Stepwise Redesign of a Nanobody Against a PIN Domain-Containing Protein

The nanobody covered a patch where several helices of the target met the loops between them, a surface that mixed greasy side chains with charged ones of both signs. The target was a PIN domain-containing protein from Alphaproteobacteria, and the sequence used may be only one domain of it. Structures and binding changes alike were computed predictions, not measurements. Residues are numbered sequentially along each chain as shown, not by an antibody scheme.

Target sequence: MKALDHLTLEQLEKDVWPDPNCTSHVVTTCHQLRKKRIGDFCVEDLRIMLSQSIGVQYLLPKAIEILRENPFAEGDFFEGDLLVAVSRHPENASLLASQDRDHLRIACVTAVKSRDPTLRGSDLSLVESLIRKLDGNTCK

Starting binder sequence: DVQLQESGGGLVQAGGSLRLSCAASGSTISDYYVGWWRQAPGKEREFVARIRIDGKTKLADSVKGRFTISIDSAENTLALQMNRLKPEDTAVYYCFAYDYNDYWGQGTQVTVSS

Predicted structure:
């Protein structure tokens, strides 16, 4: 885990993206983050890349360590926006070792039980659905 | 600020094909993480297929080999080609896009009769 912190996603995935043309802030930021050492990623860096399903093998475990400490870890948007970004892609759960799946499940349950008003509507539904995927017995 | 409009749903016999289309307005669709989810009656919404901003695609295991996802940059549309349809594919199909926010189309009904 920490042994890889000096490496970039370009190095880890052996995939160098061409320079972006005239593109949105999301695209430009993701291109820049491909070249950033993963040990230097802040919460927002993790949030945006995971929301885009980029670098998941290396970044999802890092996000789970943060979520284990604080399920409401906040990037640039709202308390819990990292957890929501992870929850958008329940299909990525199969990449996790069982310990990380357990930690992620606990973080999701904690967030749902808190009744935090920023975690509601479709965001709440995403987190609840991820709990069911992580349980493995009710996923569809 | 993208708006999404699905079309192409309908009733089709098992083994048949449909092509869903999602027209994007307000922004360039290839600047977004985009794809399709579907929801059958009484079930949770389920992932079908997506295209990342780097152009890489993923399809759900249940549709691999039968469905193809693509972007037409000239028309600014996202398409889902659905071949060898099964009754289990019956659902409302939703086009989606992500940046900072979620953008969803209204959905289009696909019904596959046996």
């Amino acid at each position: 885990m920490k042994a890889l912190d000096h490496l970039t996603l370009e190095q880890l995935e052996k995939d160098v993206w061409p320079d972006p043309n005239c593109t949105s802030h999301v695209v430009t930021t993701c291109h820049q983050l491909r070249k950033k050492r993963i040990g230097d990623f802040c919460v927002e860096d993790l949030r945006i890349m995971l929301s885009q399903s980029i670098g998941v093998q290396y970044l999802l475990p890092k996000a789970i360590e943060i979520l284990r400490e604080n399920p409401f870890a906040e990037g640039d948007f709202f308390e819990g926006d990292l957890l929501v970004a992870v929850s958008r892609h329940p299909e990525n759960a199969s990449l996790l070792a069982s310990q990380d799946r357990d930690h992620l499940r606990i973080a999701c349950v904690t967030a749902v039980k808190s009744r935090d008003p920023t975690l509601r509507g479709s965001d709440l539904s995403l987190v609840e659905s991820l709990i069911r995927k992580l349980d493995g017995n009710t996923c569809k | 600020d993208v708006q999404l409009q699905e079309s192409g749903g309908g009733l089709v016999q098992a083994g048949g094909s449909l092509r869903l289309s999602c027209a994007a307005s307000g922004s360039t669709i290839s600047d977004y993480y985009v794809g399709w989810w579907r929801q059958a009656p009484g079930k949770e919404r389920e992932f079908v297929a997506r295209i990342r901003i780097d152009g890489k695609t993923k399809l759900a295991d249940s549709v691999k080999g039968r469905f193809t996802i693509s972007i037409d940059s000239a028309e600014n549309t996202l398409a889902l080609q659905m071949n060898r349809l099964k009754p289990e594919d019956t659902a409302v199909y939703y086009c989606f896009a992500y940046d900072y926010n979620d953008y969803w189309g209204q959905g289009t009904q696909v019904t596959v009769s046996s």

In the starting model, the first binder loop (CDR1) placed D31 on target S24, and Y33 against Q52, S53 and H89. The second loop (CDR2) set I53 into a nonpolar pocket of W17, V27, C30 and I54, while K56 formed a salt bridge with D15. The third loop (CDR3) lay over R88, H89, H25, V26 and F77. Framework residues W37, F47 and E44 reached P90, E91 and R132. Each replacement below was made singly on the parent, the leading design at that point.

1. The first variant carried Y100->F in CDR3. Y100 of the binder hydrogen-bonded to target H25 and packed on H25, V26 and F77. With Y100->F, the binder was predicted to bind the target less tightly, and the parent was kept. F100 still packed on those three residues and added R47 and I48. The lost hydrogen bond was a possible cost, but the contacts did not settle the matter.

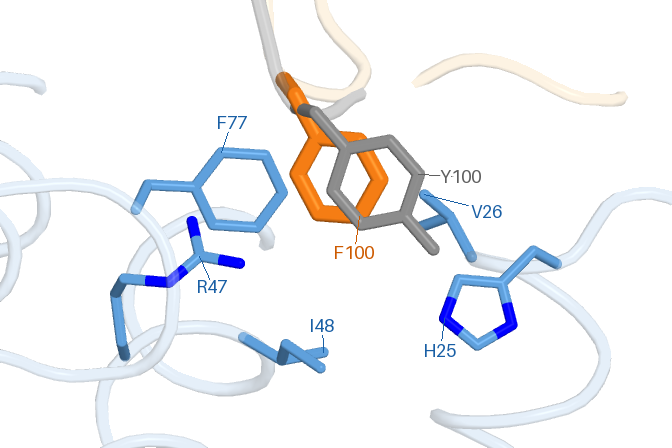
Close-up of Y100->F near target H25, V26, R47, I48 and F77, with the old side chain gray, the new one orange and the target's residues blue. Only one of the repeated predictions is pictured each time, with dashes for its possible hydrogen bonds; only those that persist from model to model count as bonds in the text.

2. The next replacement was R52->G in CDR2. R52 hydrogen-bonded to the backbone of target S53 and packed on S53 and I54. The R52->G variant was predicted to bind the target far worse, so the parent stayed in place. The model could not settle the variant on the target with any confidence. Glycine has no side chain with which to replace either the hydrogen bond or the packing, which probably explains the loss.

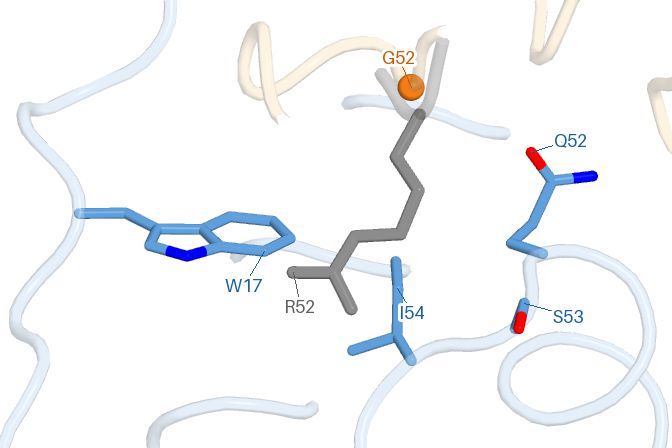
Close-up of R52->G, laid onto the earlier design's pose, near target W17, Q52, S53 and I54.

3. D54->Y changed another CDR2 position. D54 packed on target W17 but also sat close to D15, which carries the same negative charge. Computed for D54->Y: far weaker binding to the target. The parent was retained. No reliable placement emerged for the variant. The contacts did not explain this, since removing a like charge might have been expected to help; tyrosine's greater bulk may have been poorly tolerated.

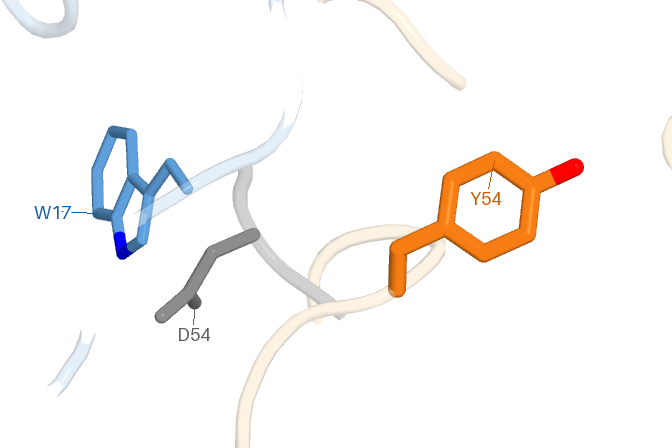
Close-up of D54->Y, laid onto the earlier design's pose, near target W17.

4. Y100->L returned to the CDR3 tyrosine that touched H25, V26 and F77. The replacement was predicted to make the binder bind the target about as well as before, and the parent was not changed. L100 packed on V26 and F77 without the hydrogen bond to H25. Elsewhere, binder K58 now packed on E91 and Y98 on S51. Leucine is nonpolar, so it probably suited V26 and F77. Because it also lacked the H25 bond, that loss alone could not account for the result with phenylalanine.

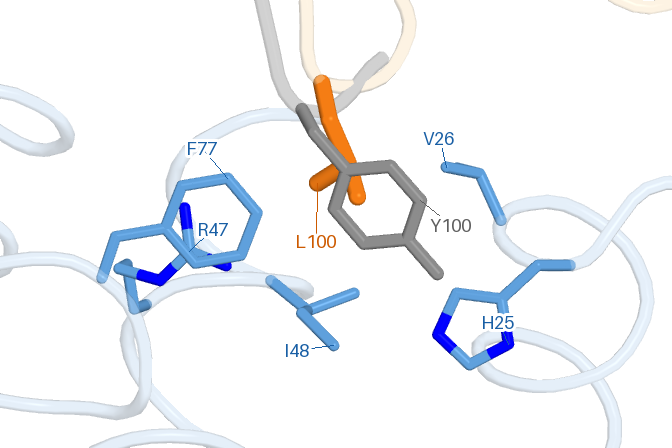
Close-up of Y100->L near target H25, V26, R47, I48 and F77.

5. D99->N altered the CDR3 residue just before Y100. D99 made only marginal contact with target V26, S51 and Q52. With D99->N, the binder was predicted to bind the target less tightly, and the parent carried on unchanged. The variant had no dependable pose. Asparagine is close to aspartate in size but uncharged, so the negative charge may have mattered, although no target partner for it was evident.

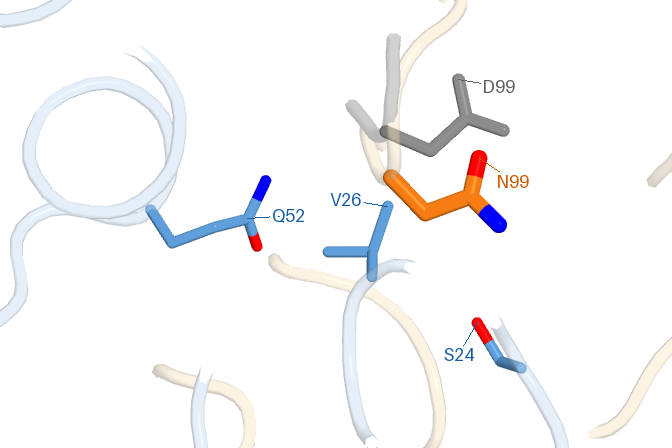
Close-up of D99->N near target S24, V26 and Q52.

6. Y100->I tested a branched nonpolar side chain in place of the same tyrosine, with its hydrogen bond to H25 and its packing on H25, V26 and F77. The Y100->I variant was predicted to bind the target about the same, and the parent was again kept. I100 packed only on F77, while binder Y98 gained S51 and lost H89. The surviving nonpolar contact with F77 may have been enough to hold binding level.

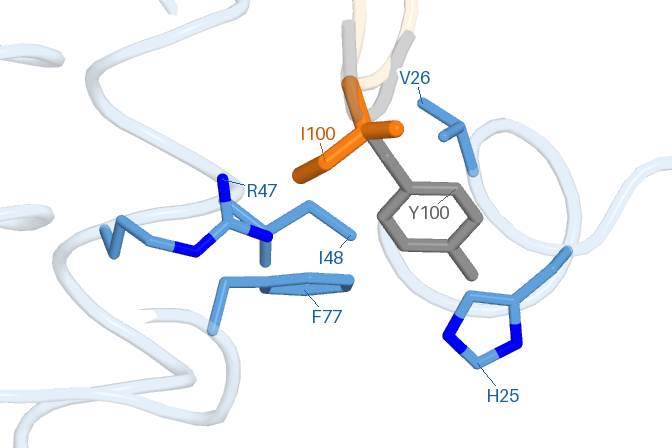
Close-up of Y100->I near target H25, V26, R47, I48 and F77.

7. D54->I placed a nonpolar side chain where D54 packed on target W17 and lay near D15. Computed for D54->I: far weaker binding to the target. The parent remained D54. As with tyrosine, the variant could not be positioned confidently. Both replacements removed the acid and added bulk, so either change might be to blame, and the parent's contacts did not show which.

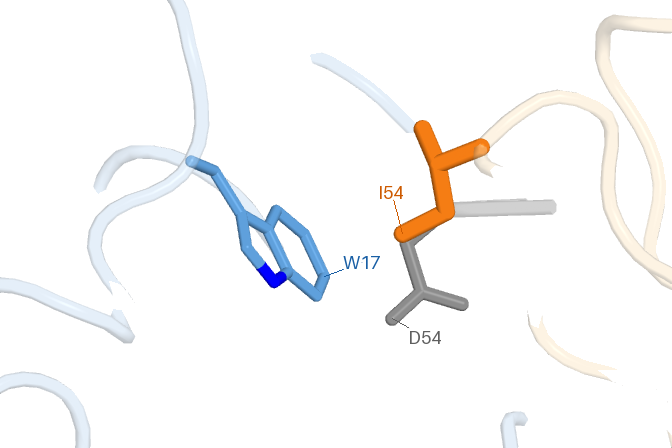
Close-up of D54->I, laid onto the earlier design's pose, near target W17.

8. Y98->F removed only a hydroxyl group from a CDR3 residue that packed on target R88 and H89. The replacement was predicted to make the binder bind the target worse, and the parent was left as it was. F98 packed on the same two residues. With the aromatic ring preserved, the missing polar hydroxyl was the likeliest cause, although no hydrogen bond from it had been seen in this parent.

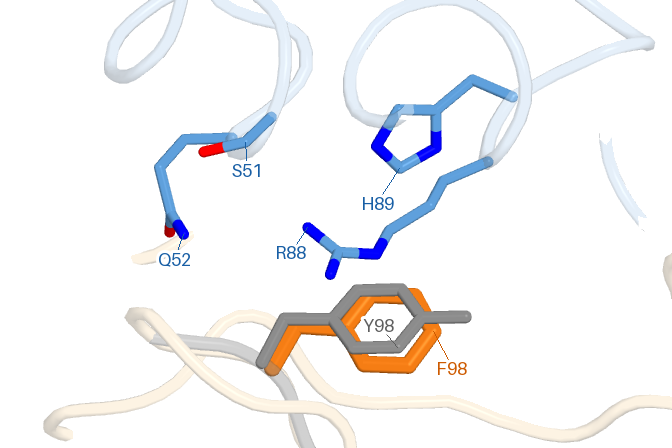
Close-up of Y98->F near target S51, Q52, R88 and H89.

9. R50->G shortened a CDR2 residue that only grazed target S53. With R50->G, the binder was predicted to bind the target more tightly, and this variant became the new parent. G50 itself made no steady contact. Instead, the backbones of binder Y33 and Y98 gained hydrogen bonds to Q52, and that of Y100 gained one to R88; Y33 lost its hydrogen bond to H89, and D102 its salt bridge with R88. Removing a long, charged side chain that had little to pair with may have let the neighboring loops settle closer.

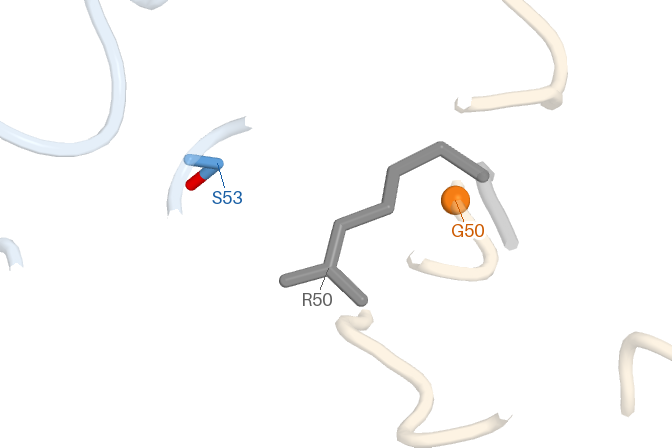
Close-up of R50->G near target S53.

10. Y33->L was made in CDR1 of the new parent. There Y33 packed on target Q52, S53 and H89, and its backbone hydrogen-bonded to Q52. The Y33->L variant was predicted to bind the target far worse, so the R50->G parent stood. The model gave no trustworthy pose. Leucine lacks both the aromatic ring and the hydroxyl, and was probably a poor substitute against this largely polar trio.

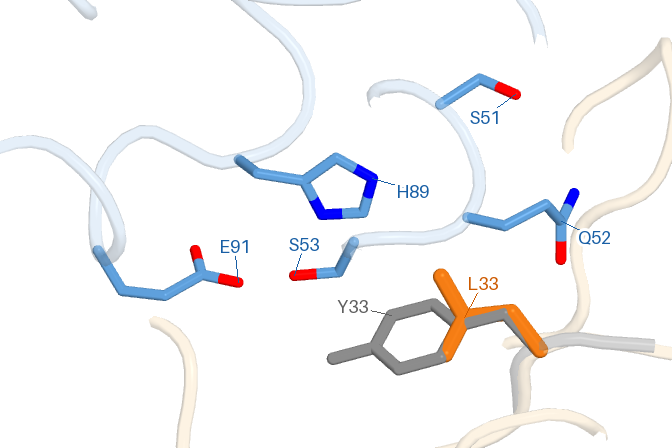
Close-up of Y33->L near target S51, Q52, S53, H89 and E91.

11. D99->E lengthened the acidic CDR3 side chain while keeping its charge. In the parent, the backbone of D99 hydrogen-bonded to target R88. Computed for D99->E: tighter binding to the target. The variant became the parent. E99 kept the backbone hydrogen bond. Around it, binder Y32 now packed on V26 and R52 on S53, while Y100 gave up V26 and I48. The retained negative charge fitted the weaker result with asparagine, but why the extra length helped was not clear from the contacts.

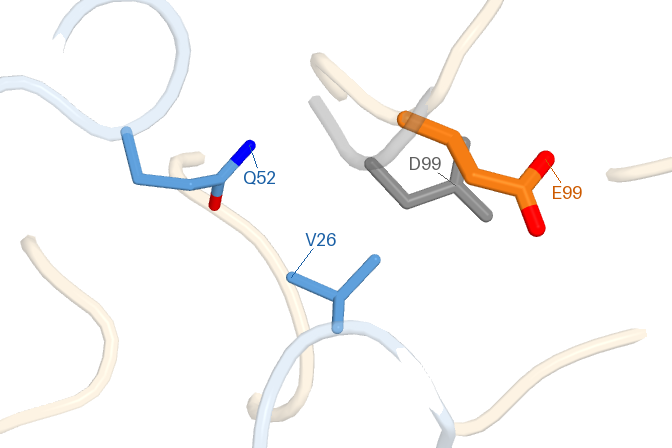
Close-up of D99->E near target V26 and Q52.

12. Y98->E exchanged an aromatic residue for an acid. In this parent, the side chain of Y98 hydrogen-bonded to the backbone of target R88 and packed on R88 and H89, while its own backbone hydrogen-bonded to Q52. The replacement was predicted to make the binder bind the target worse, and the parent was retained. E98 formed a salt bridge with R88, packed on S51 and kept the backbone bond to Q52, but binder E44 no longer packed on R132. The new charge pairing probably did not repay the loss of the aromatic ring.

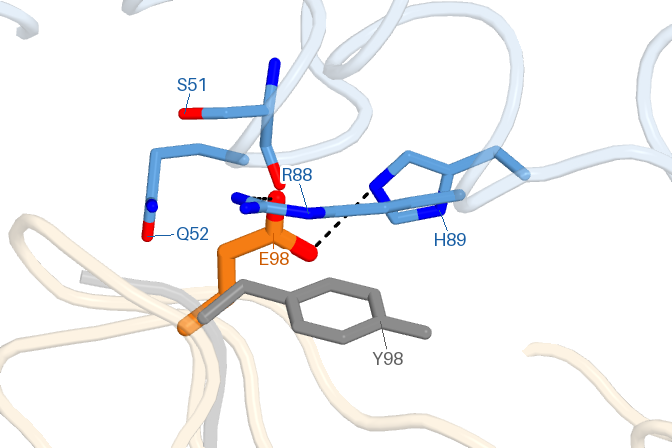
Close-up of Y98->E near target S51, Q52, R88 and H89.

13. G50->R restored the original arginine at a position where glycine had no steady target contact. With G50->R, the binder was predicted to bind the target far less tightly, and the parent kept glycine. R50 again only brushed S53. Binder Y33 regained its hydrogen bond to H89, and E99 and Y100 packed on V26, but D31 lost S24 and V27, and Y32 lost V26. The result agreed with the earlier exchange: a long positive side chain without a clear partner probably cost more than it gave.

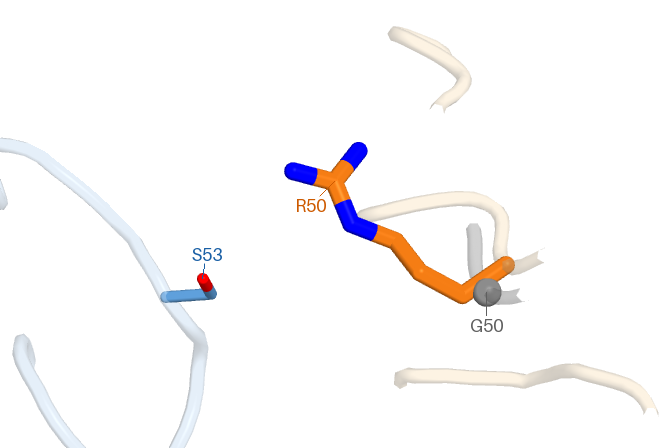
Close-up of G50->R near target S53.

14. D102->G removed a side chain near the end of CDR3. In this parent, D102 lay close to target D123, another negative charge. The D102->G variant was predicted to bind the target better, and it became the parent. G102 made only slight contact with R88. Relief of the repulsion between like charges was the simplest explanation, since the salt bridge that D102 once made with R88 had already disappeared with R50->G.

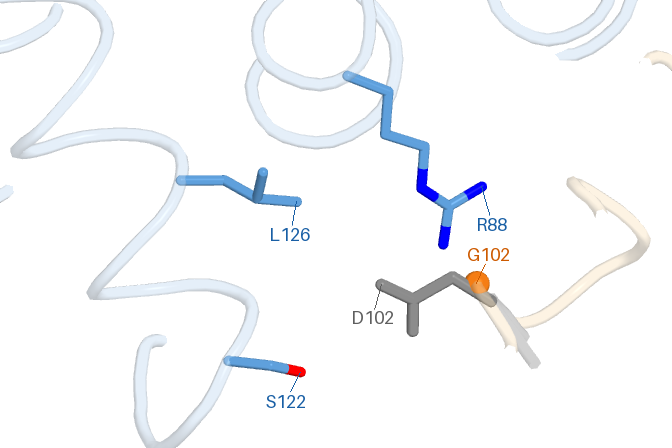
Close-up of D102->G near target R88, S122 and L126.

15. Y32->N replaced a CDR1 tyrosine that packed on target V26. Computed for Y32->N: far weaker binding to the target. The parent was kept. N32 only skimmed V26 and Q52. Elsewhere, binder F96 packed on R88, the backbone of N101 hydrogen-bonded to R88, and W104 hydrogen-bonded to S122. Asparagine is small and polar, so it was probably a poor partner for nonpolar V26, and the new contacts did not make up the difference.

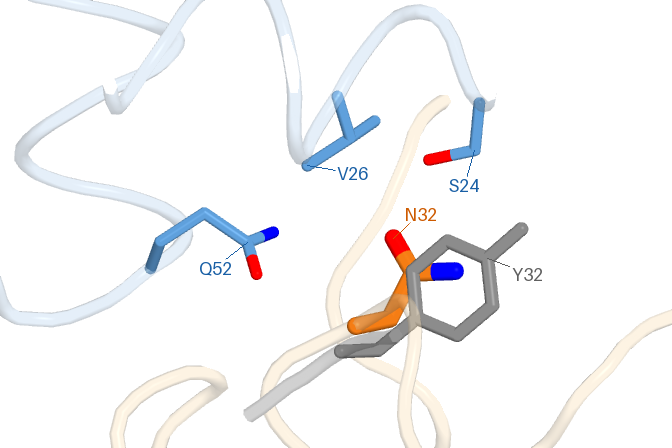
Close-up of Y32->N near target S24, V26 and Q52.

The best design therefore combined R50->G, D99->E and D102->G. It was predicted to bind far more tightly than the starting binder, with a confidently modelled interface.

Final binder sequence: DVQLQESGGGLVQAGGSLRLSCAASGSTISDYYVGWWRQAPGKEREFVAGIRIDGKTKLADSVKGRFTISIDSAENTLALQMNRLKPEDTAVYYCFAYEYNGYWGQGTQVTVSS

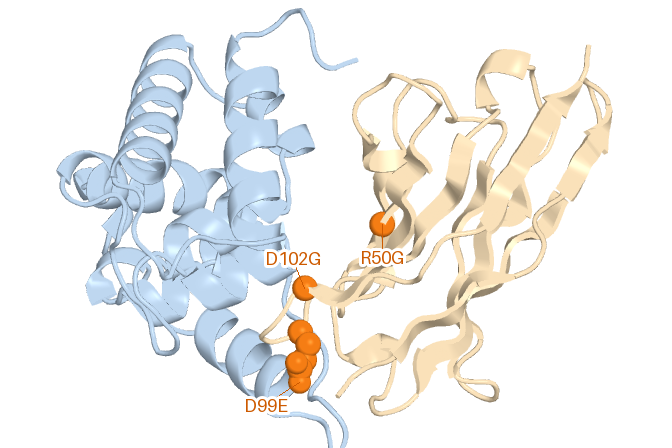
The whole final complex, with the target pale blue, the binder pale orange and the side chains that differ from the start shown as orange spheres.

For this target, the predictions favored tyrosines at three binder positions. Y33 faced Q52, S53 and H89, and leucine there was strongly disfavored. Y32 covered V26, where asparagine fared badly. Y98 seemed to need both its ring and its hydroxyl beside R88 and H89, because neither phenylalanine nor glutamate matched it. Position 100 was more forgiving: leucine and isoleucine held level against F77, whereas phenylalanine was worse for reasons the contacts left open. Those three were tested only in the starting background.

In CDR2, the predictions favored arginine at position 52, to reach the backbone of S53, and aspartate at position 54, although its nearness to D15 left the reason uncertain. Glycine was preferred to arginine at position 50 in both directions of the exchange. An acid suited position 99, glutamate more than aspartate, while uncharged asparagine did not. At position 102, glycine was favored once aspartate faced D123 without its salt bridge to R88.

I53 in its pocket of W17, V27, C30 and I54, K56 paired with D15, and E44 paired with R132 also appeared to carry the interface, but none of them was varied. Overall, the predictions advised against long charged side chains without a partner, acids left facing the target's own acids without compensation, and the loss of aromatic rings over V26, S53 and H89.